The target is a transcriptional repressor, or possibly one domain of it, from an unclassified member of Candidatus Margulisiibacteriota.

Target sequence: MEIRESIIRSLKQHSLKVTPQRIAIMEYLSGTKAHPTAENIRAALEKTFPSLSFATIYNTLEMLVETKLVSRLKISEESRINYDFFTDPHHHFYCRICGKVLDVHISCDVARKREVDGHCIEEVHGYFKGVCSQCR

Starting binder, an 82-residue minibinder: NHLSREERRRLRRQDAIDDEYGRRLEELARDPDATEEDVDRLADRYREAMARQGREIDPDVVRAFFRTRFEYDRREERARAQ

Modelled complex:
């Protein structure tokens, strides 16, 4: 209930219509750290939104990324796009063995200050690549 | 991502339904006599309208959405009155 209210407030603050599918997509994203794809989201919502097309979900996600309510991570090795509800600065790790995208903690002065060489950091893109602890 | 002309028209009709029912829900939130039954009835009409435009939604999901939005809008109205 509290997360739905937070989502409603965020949508309204960005002058976006509050609709059932937008709440459902954002609520699903808020409850997972699996960094789902649009197809993962479509599959998860199939029972409650059986006719919701991939195109509708993708367009919704793109709008949410454009308004910075959701982050997008492009995994070039897999030619896929993963989505993240948690937009605060943090880092990702891509495992080339299992294909998972994991959150990682990097202690770094640049990341903490949101600044480098006097430049203001608004976004950081990319990920570390390697073999995760489960696949080692 | 190229939608057919028919798909674009369907999406426009769905957007219009969202606009209409958003306005009606805000009107209910401002009505001191509005009841949860009124909100549920509006939710059911929205679901029926969306189904006619090819968008099926679980009835309980729609009702929960409308009740949550109604409660949020009502609190927002009270805050503005102060």
């Amino acid at each position: 209930m509290e997360i739905r209210e937070s989502i409603i407030r965020s949508l309204k603050q960005h002058s976006l219509k509050v609709t059932p599918q937008r709440i459902a997509i954002m609520e699903y994203l808020s409850g997972t750290k699996a960094h789902p794809t649009a197809e993962n989201i479509r599959a998860a919502l199939e029972k409650t939104f059986p006719s919701l097309s991939f195109a509708t979900i993708y367009n919704t996600l793109e709008m949410l990324v454009e308004t910075k309510l959701v982050s997008r991570l492009k995994i070039s090795e897999e030619s896929r796009i993963n989505y993240d509800f948690f937009t605060d600065p943090h880092h990702h790790f891509y495992c080339r063995i299992c294909g998972k995208v994991l959150d990682v903690h990097i202690s770094c002065d640049v990341a903490r200050k949101r600044e480098v060489d006097g430049h203001c950091i608004e976004e950081v893109h990319g990920y570390f690549k390697g073999v995760c602890s489960q696949c080692r | 991502n190229h939608l057919s002309r028919e798909e674009r028209r369907r999406l426009r009709r769905q957007d219009a339904i969202d606009d209409e029912y958003g306005r009606r829900l805000e009107e209910l939130a401002r009505d001191p006599d509005a009841t949860e039954e009124d909100v549920d009835r509006l939710a059911d009409r929205y679901r029926e309208a969306m189904a006619r435009q090819g968008r099926e939604i679980d009835p309980d999901v729609v009702r929960a959405f409308f009740r949550t939005r109604f409660e949020y809008d009502r609190r927002e109205e009270r805050a503005r009155a102060q």

The site includes a charged helix face around the target's Glu5 and Lys12, a stretch from Lys17 to Ile23, and a region from Thr48 to Ala55. Nothing here is measured: the structures are predicted, and changes in binding reflect how a model rates each mutant's interface. Each mutant is made from the best design so far, the incumbent, and compared with it.

## E76S

The binder's Glu76, in helix 3, forms a salt bridge with the target's Lys12. What happens with serine there?

The mutant is expected to be a much weaker binder. Ser76 makes no lasting contact, probably because it is too short and has no charge to pair with the lysine.

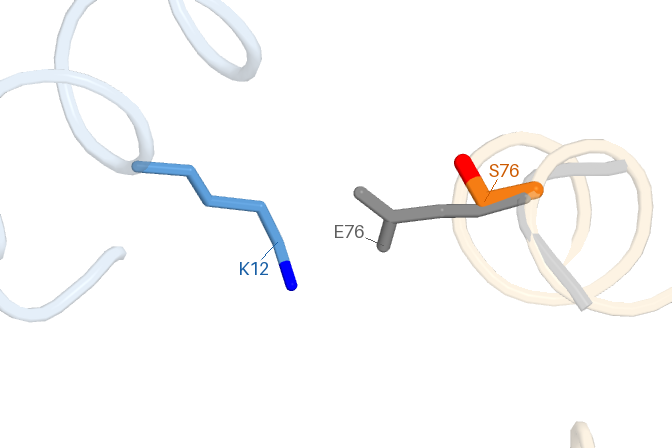
E76S beside the target's Lys12, with the old side chain gray, the new one orange and target residues blue, as in all close-ups. Each close-up shows one of several predicted models, with close polar atoms joined by dashes; some don't hold up in repeat predictions, and the text doesn't count them.

## E76Q

Glutamine has the length of the binder's Glu76 without its charge. How does it fare opposite the target's Lys12?

The calculation strongly disfavors it and finds no reliable binding arrangement. Taken with serine, this suggests that the negative charge matters.

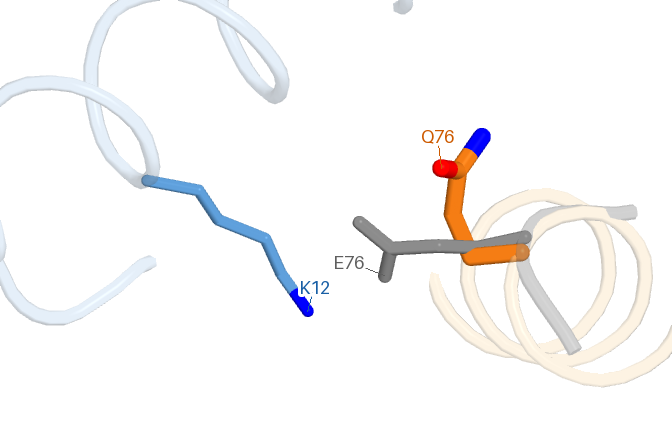
E76Q and the target's Lys12.

## E56Y and R69W

The binder's loop residue Glu56 rests against the target's Pro50 and makes a backbone hydrogen bond to Ser51. Its Arg69, in helix 3, touches the target's Val18 and lies near the similarly charged Lys12. What do aromatics at both positions do?

A far weaker binder is expected, and its placement is uncertain. Either ring might crowd the interface, but their effects cannot be separated.

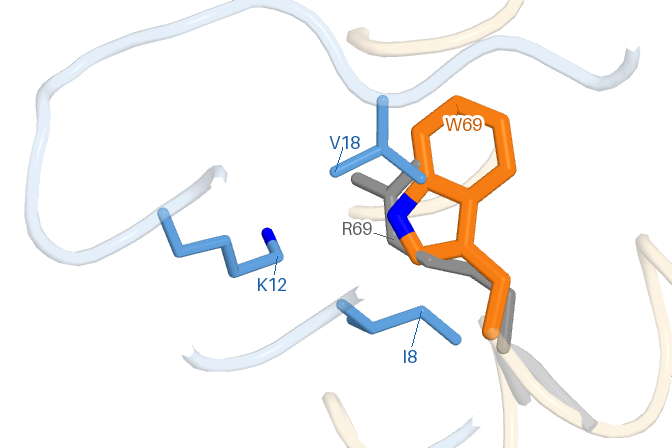
R69W with the target's Ile8, Lys12 and Val18.

## D73Y

The binder's Asp73, a turn before Glu76, also pairs with the target's Lys12. How does tyrosine compare?

It is heavily disfavored, and the model cannot place the mutant with confidence. Lys12 probably needs this carboxylate too.

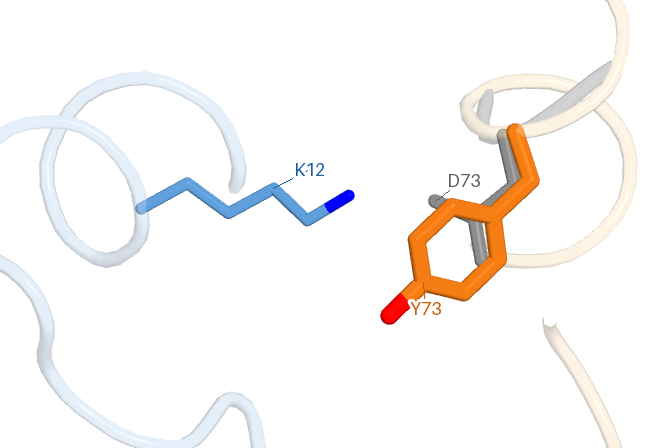
D73Y overlaid on the incumbent's pose, with the target's Lys12.

## R69E and R75A

The binder's Arg69 lies against the target's Val18, near Lys12, while its Arg75 forms a salt bridge with the target's Glu5. What follows from reversing the first charge and removing the second?

The pair is expected to bind much more weakly, with no dependable pose. Losing the bridge to Glu5 could be responsible, as could placing an acid beside nonpolar Val18.

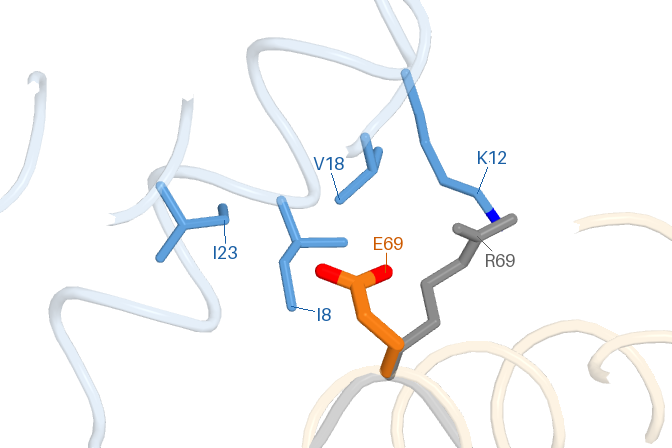
R69E overlaid on the incumbent's pose, with the target's Ile8, Lys12, Val18 and Ile23.

## D18E

In helix 1, the binder's Asp18 sits against the target's Thr19. What does lengthening it by one carbon do?

The calculation disfavors this by a wide margin. Glu18 still touches Thr19, so the contacts do not explain the loss.

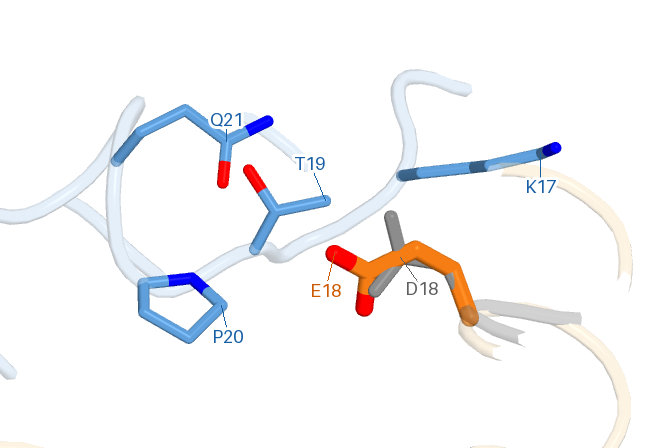
D18E with the target's Lys17, Thr19, Pro20 and Gln21.

## L3F

Leu3, in the binder's opening loop, leans on the target's Ala55. How does phenylalanine do here?

This mutant is expected to be a stronger binder and becomes the incumbent. Phe3 touches the same alanine. Its ring may cover that small nonpolar patch well, though no new contact accounts for the gain.

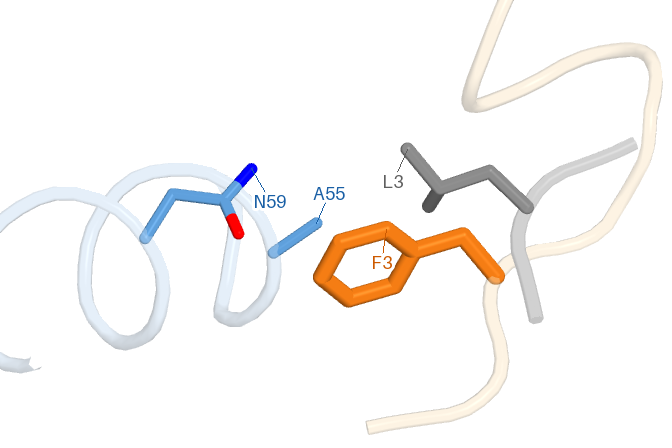
L3F with the target's Ala55 and Asn59.

## D19E

The binder's Asp19, in helix 1, lies against the target's Lys17 and forms a salt bridge with it. What if the acid is longer?

Predicted binding falls sharply, and no trustworthy pose emerges. Since the charge is unchanged, the pairing probably depends on aspartate's shorter reach.

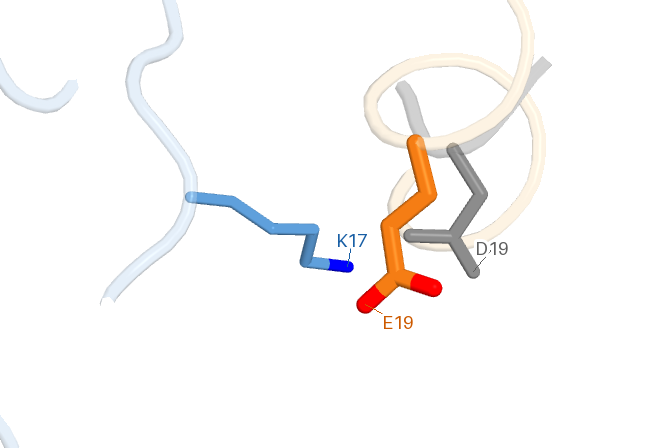
D19E overlaid on the incumbent's pose, with the target's Lys17.

## F3V

The binder's Phe3 covers the target's Ala55. What happens when it shrinks to valine?

The calculation rates the two about equally, so Phe3 stays. Val3 only grazes Ala55. Ring size therefore seems a poor explanation for phenylalanine's advantage over leucine, which remains unexplained.

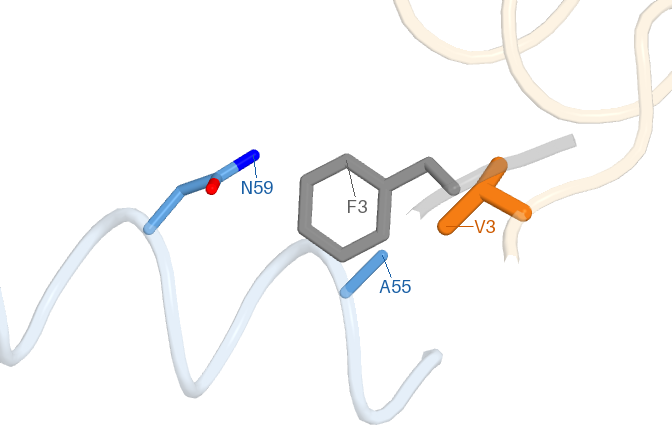
F3V with the target's Ala55 and Asn59.

## D15Q and D18Y

The binder's Asp15 just brushes the target's Lys17, and its Asp18 rests on the target's Thr19. What comes of replacing them with glutamine and tyrosine?

The mutant is strongly disfavored and has no convincing pose. The earlier result with glutamate casts suspicion on position 18, but neither edit is tested alone.

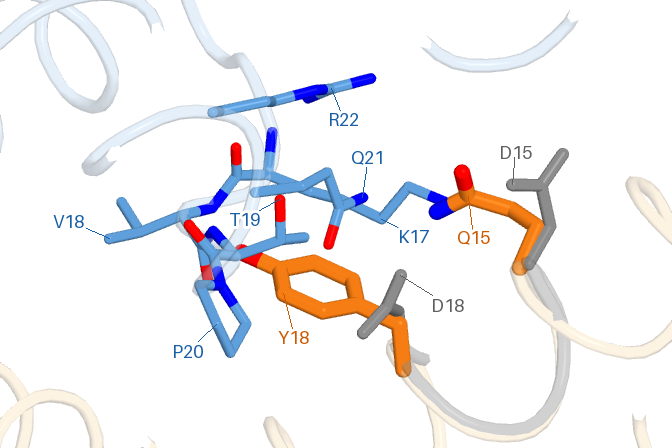
D18Y and D15Q overlaid on the incumbent's pose, with the target's Lys17 through Arg22.

## E37A and T68I

The binder's Glu37, in helix 2, has no regular contact with the target, while its Thr68, in helix 3, touches the target's Arg4. What do nonpolar replacements bring?

A weaker binder is expected. Ala37 remains out of contact and Ile68 still meets Arg4, so the contacts reveal neither the cause nor which edit is responsible.

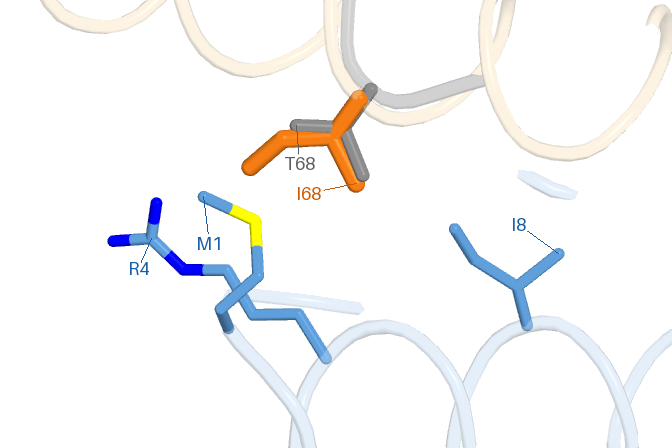
T68I with the target's Met1, Arg4 and Ile8.

## D73Y with Phe3 in place

The binder's Asp73 still pairs with the target's Lys12. How does tyrosine fare now that the incumbent carries L3F?

Once more it is expected to be a far weaker binder, with no settled pose. The distant Phe3 apparently cannot make up for the missing salt bridge.

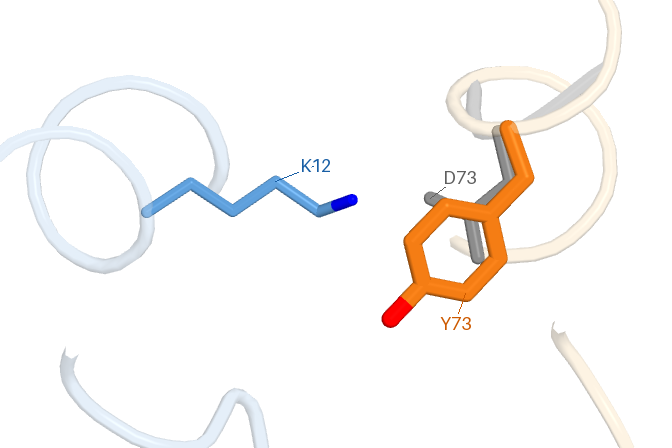
D73Y overlaid on the incumbent's pose, with the target's Lys12.

## D18S

What if the binder's Asp18, against the target's Thr19, becomes the smaller, neutral serine?

The calculation strongly disfavors it and leaves its position in doubt. With both a longer acid and a small polar residue faring poorly, this spot seems to need aspartate's size and charge together.

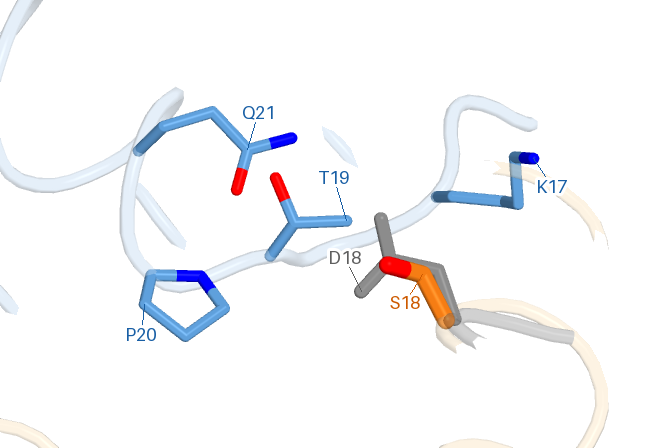
D18S overlaid on the incumbent's pose, with the target's Lys17, Thr19, Pro20 and Gln21.

## R10E

Arg10, in the binder's helix 1, makes no persistent contact with the target. What does reversing its charge do?

The edit is favored, and this mutant takes over as incumbent. Glu10 hydrogen-bonds to the target's Ser53. The binder's Phe3, Glu7 and Leu11 gain contacts with the target's Tyr58, Ala55 and Asn59, respectively, while the binder's Arg55 loses hydrogen bonds to the target's Gln21 and Thr56. Replacing the long, positive side chain may let this end of the binder settle closer.

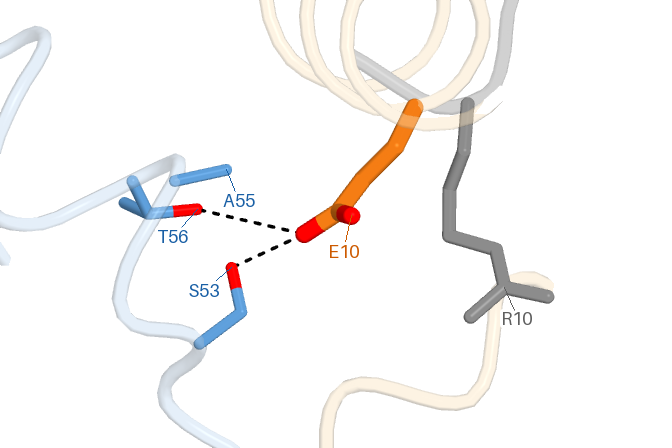
R10E with the target's Ser53, Ala55 and Thr56.

## L11F

The binder's Leu11, in helix 1, now touches the target's Asn59. What does a ring do there?

Expected binding is essentially unchanged, and Leu11 is kept. Phe11 spreads over the target's Ala55, Thr56 and Asn59, and the binder's Arg55 regains its bond to the target's Gln21. However, the binder's Glu10, Gln14 and Asp18 lose hydrogen bonds to the target's Ser53, Thr56 and Gln21, respectively. The gains and losses plausibly cancel.

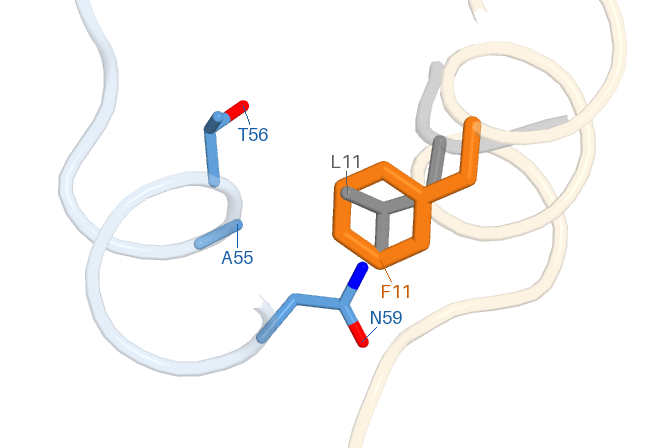
L11F with the target's Ala55, Thr56 and Asn59.

## D15N and R69I

The binder's Asp15 now forms a salt bridge with the target's Lys17. Its Arg69, still near the target's Lys12, touches Val18 and hydrogen-bonds to that residue's backbone. What if both become neutral?

The calculation has no real preference, so the incumbent stands. Asn15 loses contact, while Ile69 nestles among the target's nonpolar Ile8, Val18 and Ile23. The binder's Glu26 gains a bridge to the target's Lys12. Its Phe65 trades the target's Val18 and Thr19 for Arg4 and Ala24, and its Val61 leaves the target's Phe49. These changes may offset one another.

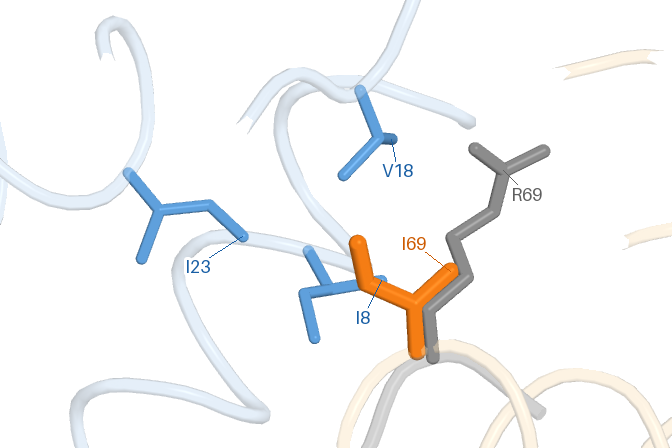
R69I with the target's Ile8, Val18 and Ile23.

## D73I

How does isoleucine compare with the binder's Asp73, the partner of the target's Lys12?

It is expected to be a much weaker binder, and the model finds no firm placement. Like tyrosine, it offers the lysine no negative charge, the likely common cause.

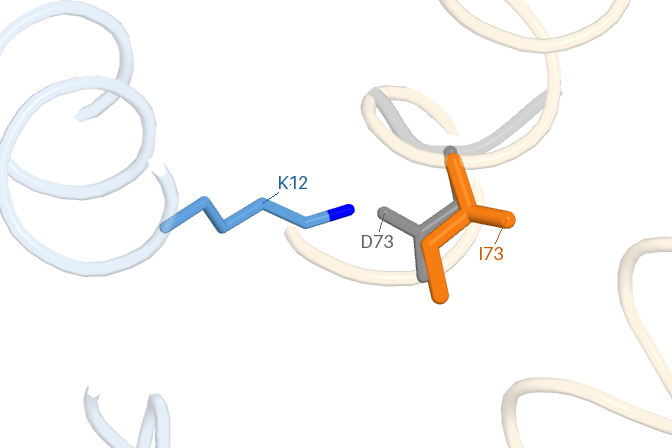
D73I overlaid on the incumbent's pose, with the target's Lys12.

## E10D

The binder's Glu10 hydrogen-bonds to the target's Ser53. What happens with a shorter acid?

The mutant is expected to bind about as well, and Glu10 remains. Asp10 holds no steady contact, so the benefit of R10E probably owes more to removing arginine or adding negative charge than to that hydrogen bond.

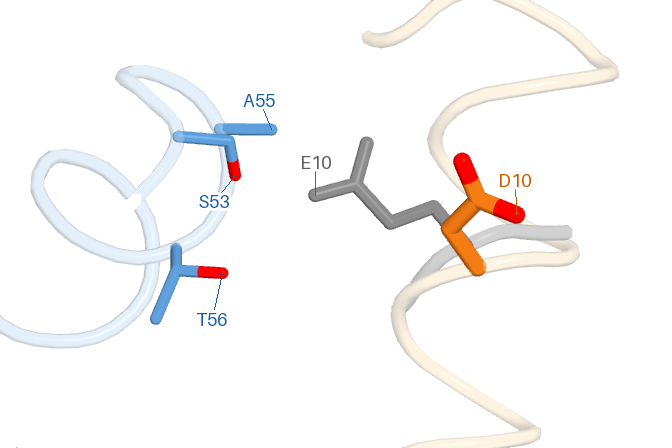
E10D with the target's Ser53, Ala55 and Thr56.

## R55M and V61A

The binder's loop residue Arg55 now only skims the target's Ser51 and Ser53. Its Val61, in helix 3, rests on the target's Thr48 and Phe49. What do methionine and alanine do together?

The calculation favors the pair, giving a new incumbent. Met55 lies against the target's Phe49, Ala61 only grazes Thr48, and the binder's Glu56 regains its backbone hydrogen bond to the target's Ser51. Flexible, nonpolar methionine suits an aromatic ring and may use room vacated by valine, but neither edit can be credited alone.

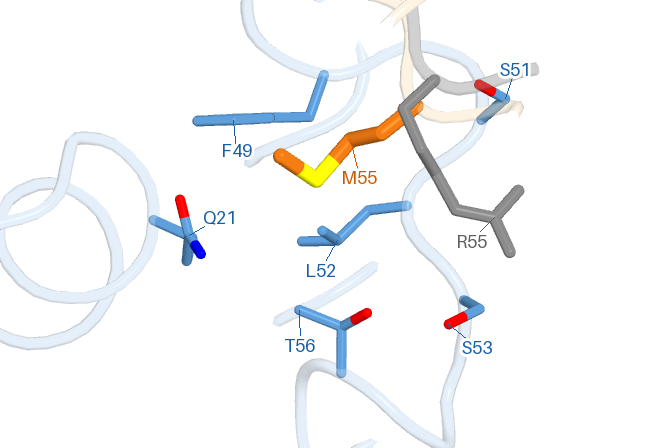
R55M with the target's Gln21, Phe49, Ser51, Leu52, Ser53 and Thr56.

## What the target wants

The best design carries L3F, R10E, R55M and V61A. It is expected to be a much stronger binder than the starting design, and its modelled interface is confident.

Final sequence: NHFSREERRELRRQDAIDDEYGRRLEELARDPDATEEDVDRLADRYREAMARQGMEIDPDAVRAFFRTRFEYDRREERARAQ

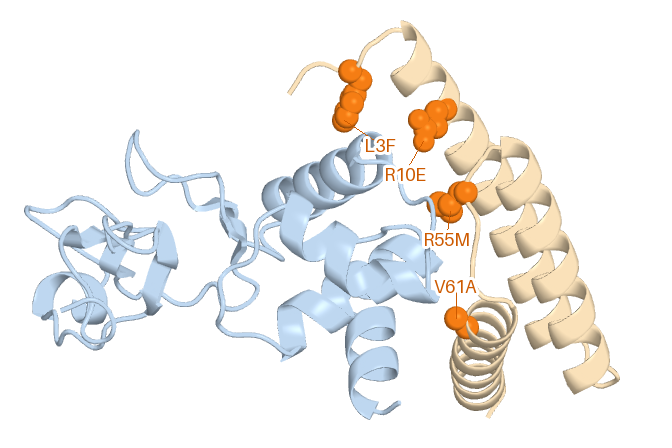
The final complex, with the target pale blue, the binder pale orange and side chains that differ from the start as orange spheres.

The predictions favor keeping the binder's acids around the target's lysines: Asp73 and Glu76 for Lys12, and Asp19 for Lys17. They also favor Asp18 against the target's Thr19 and Gln21. Avoid neutral replacements at binder positions 18, 73 and 76, and even glutamate at 18 or 19.

At the binder's N-terminal end, the predictions prefer either acid to arginine at position 10. Phenylalanine or valine suits position 3, by the target's Ala55, and leucine or phenylalanine suits position 11, by Asn59. Near the target's Phe49, they favor the binder's Met55 and Ala61 as a pair.

The binder's Phe65 and Tyr72 cover the target's Ile23 and Ile8, respectively, though neither is ever edited. The binder's Glu56, Thr68, Arg69 and Arg75 are changed only in pairs, so their individual worth is uncertain. Keeping them fits the predictions, although isoleucine at 69 is tolerated alongside D15N.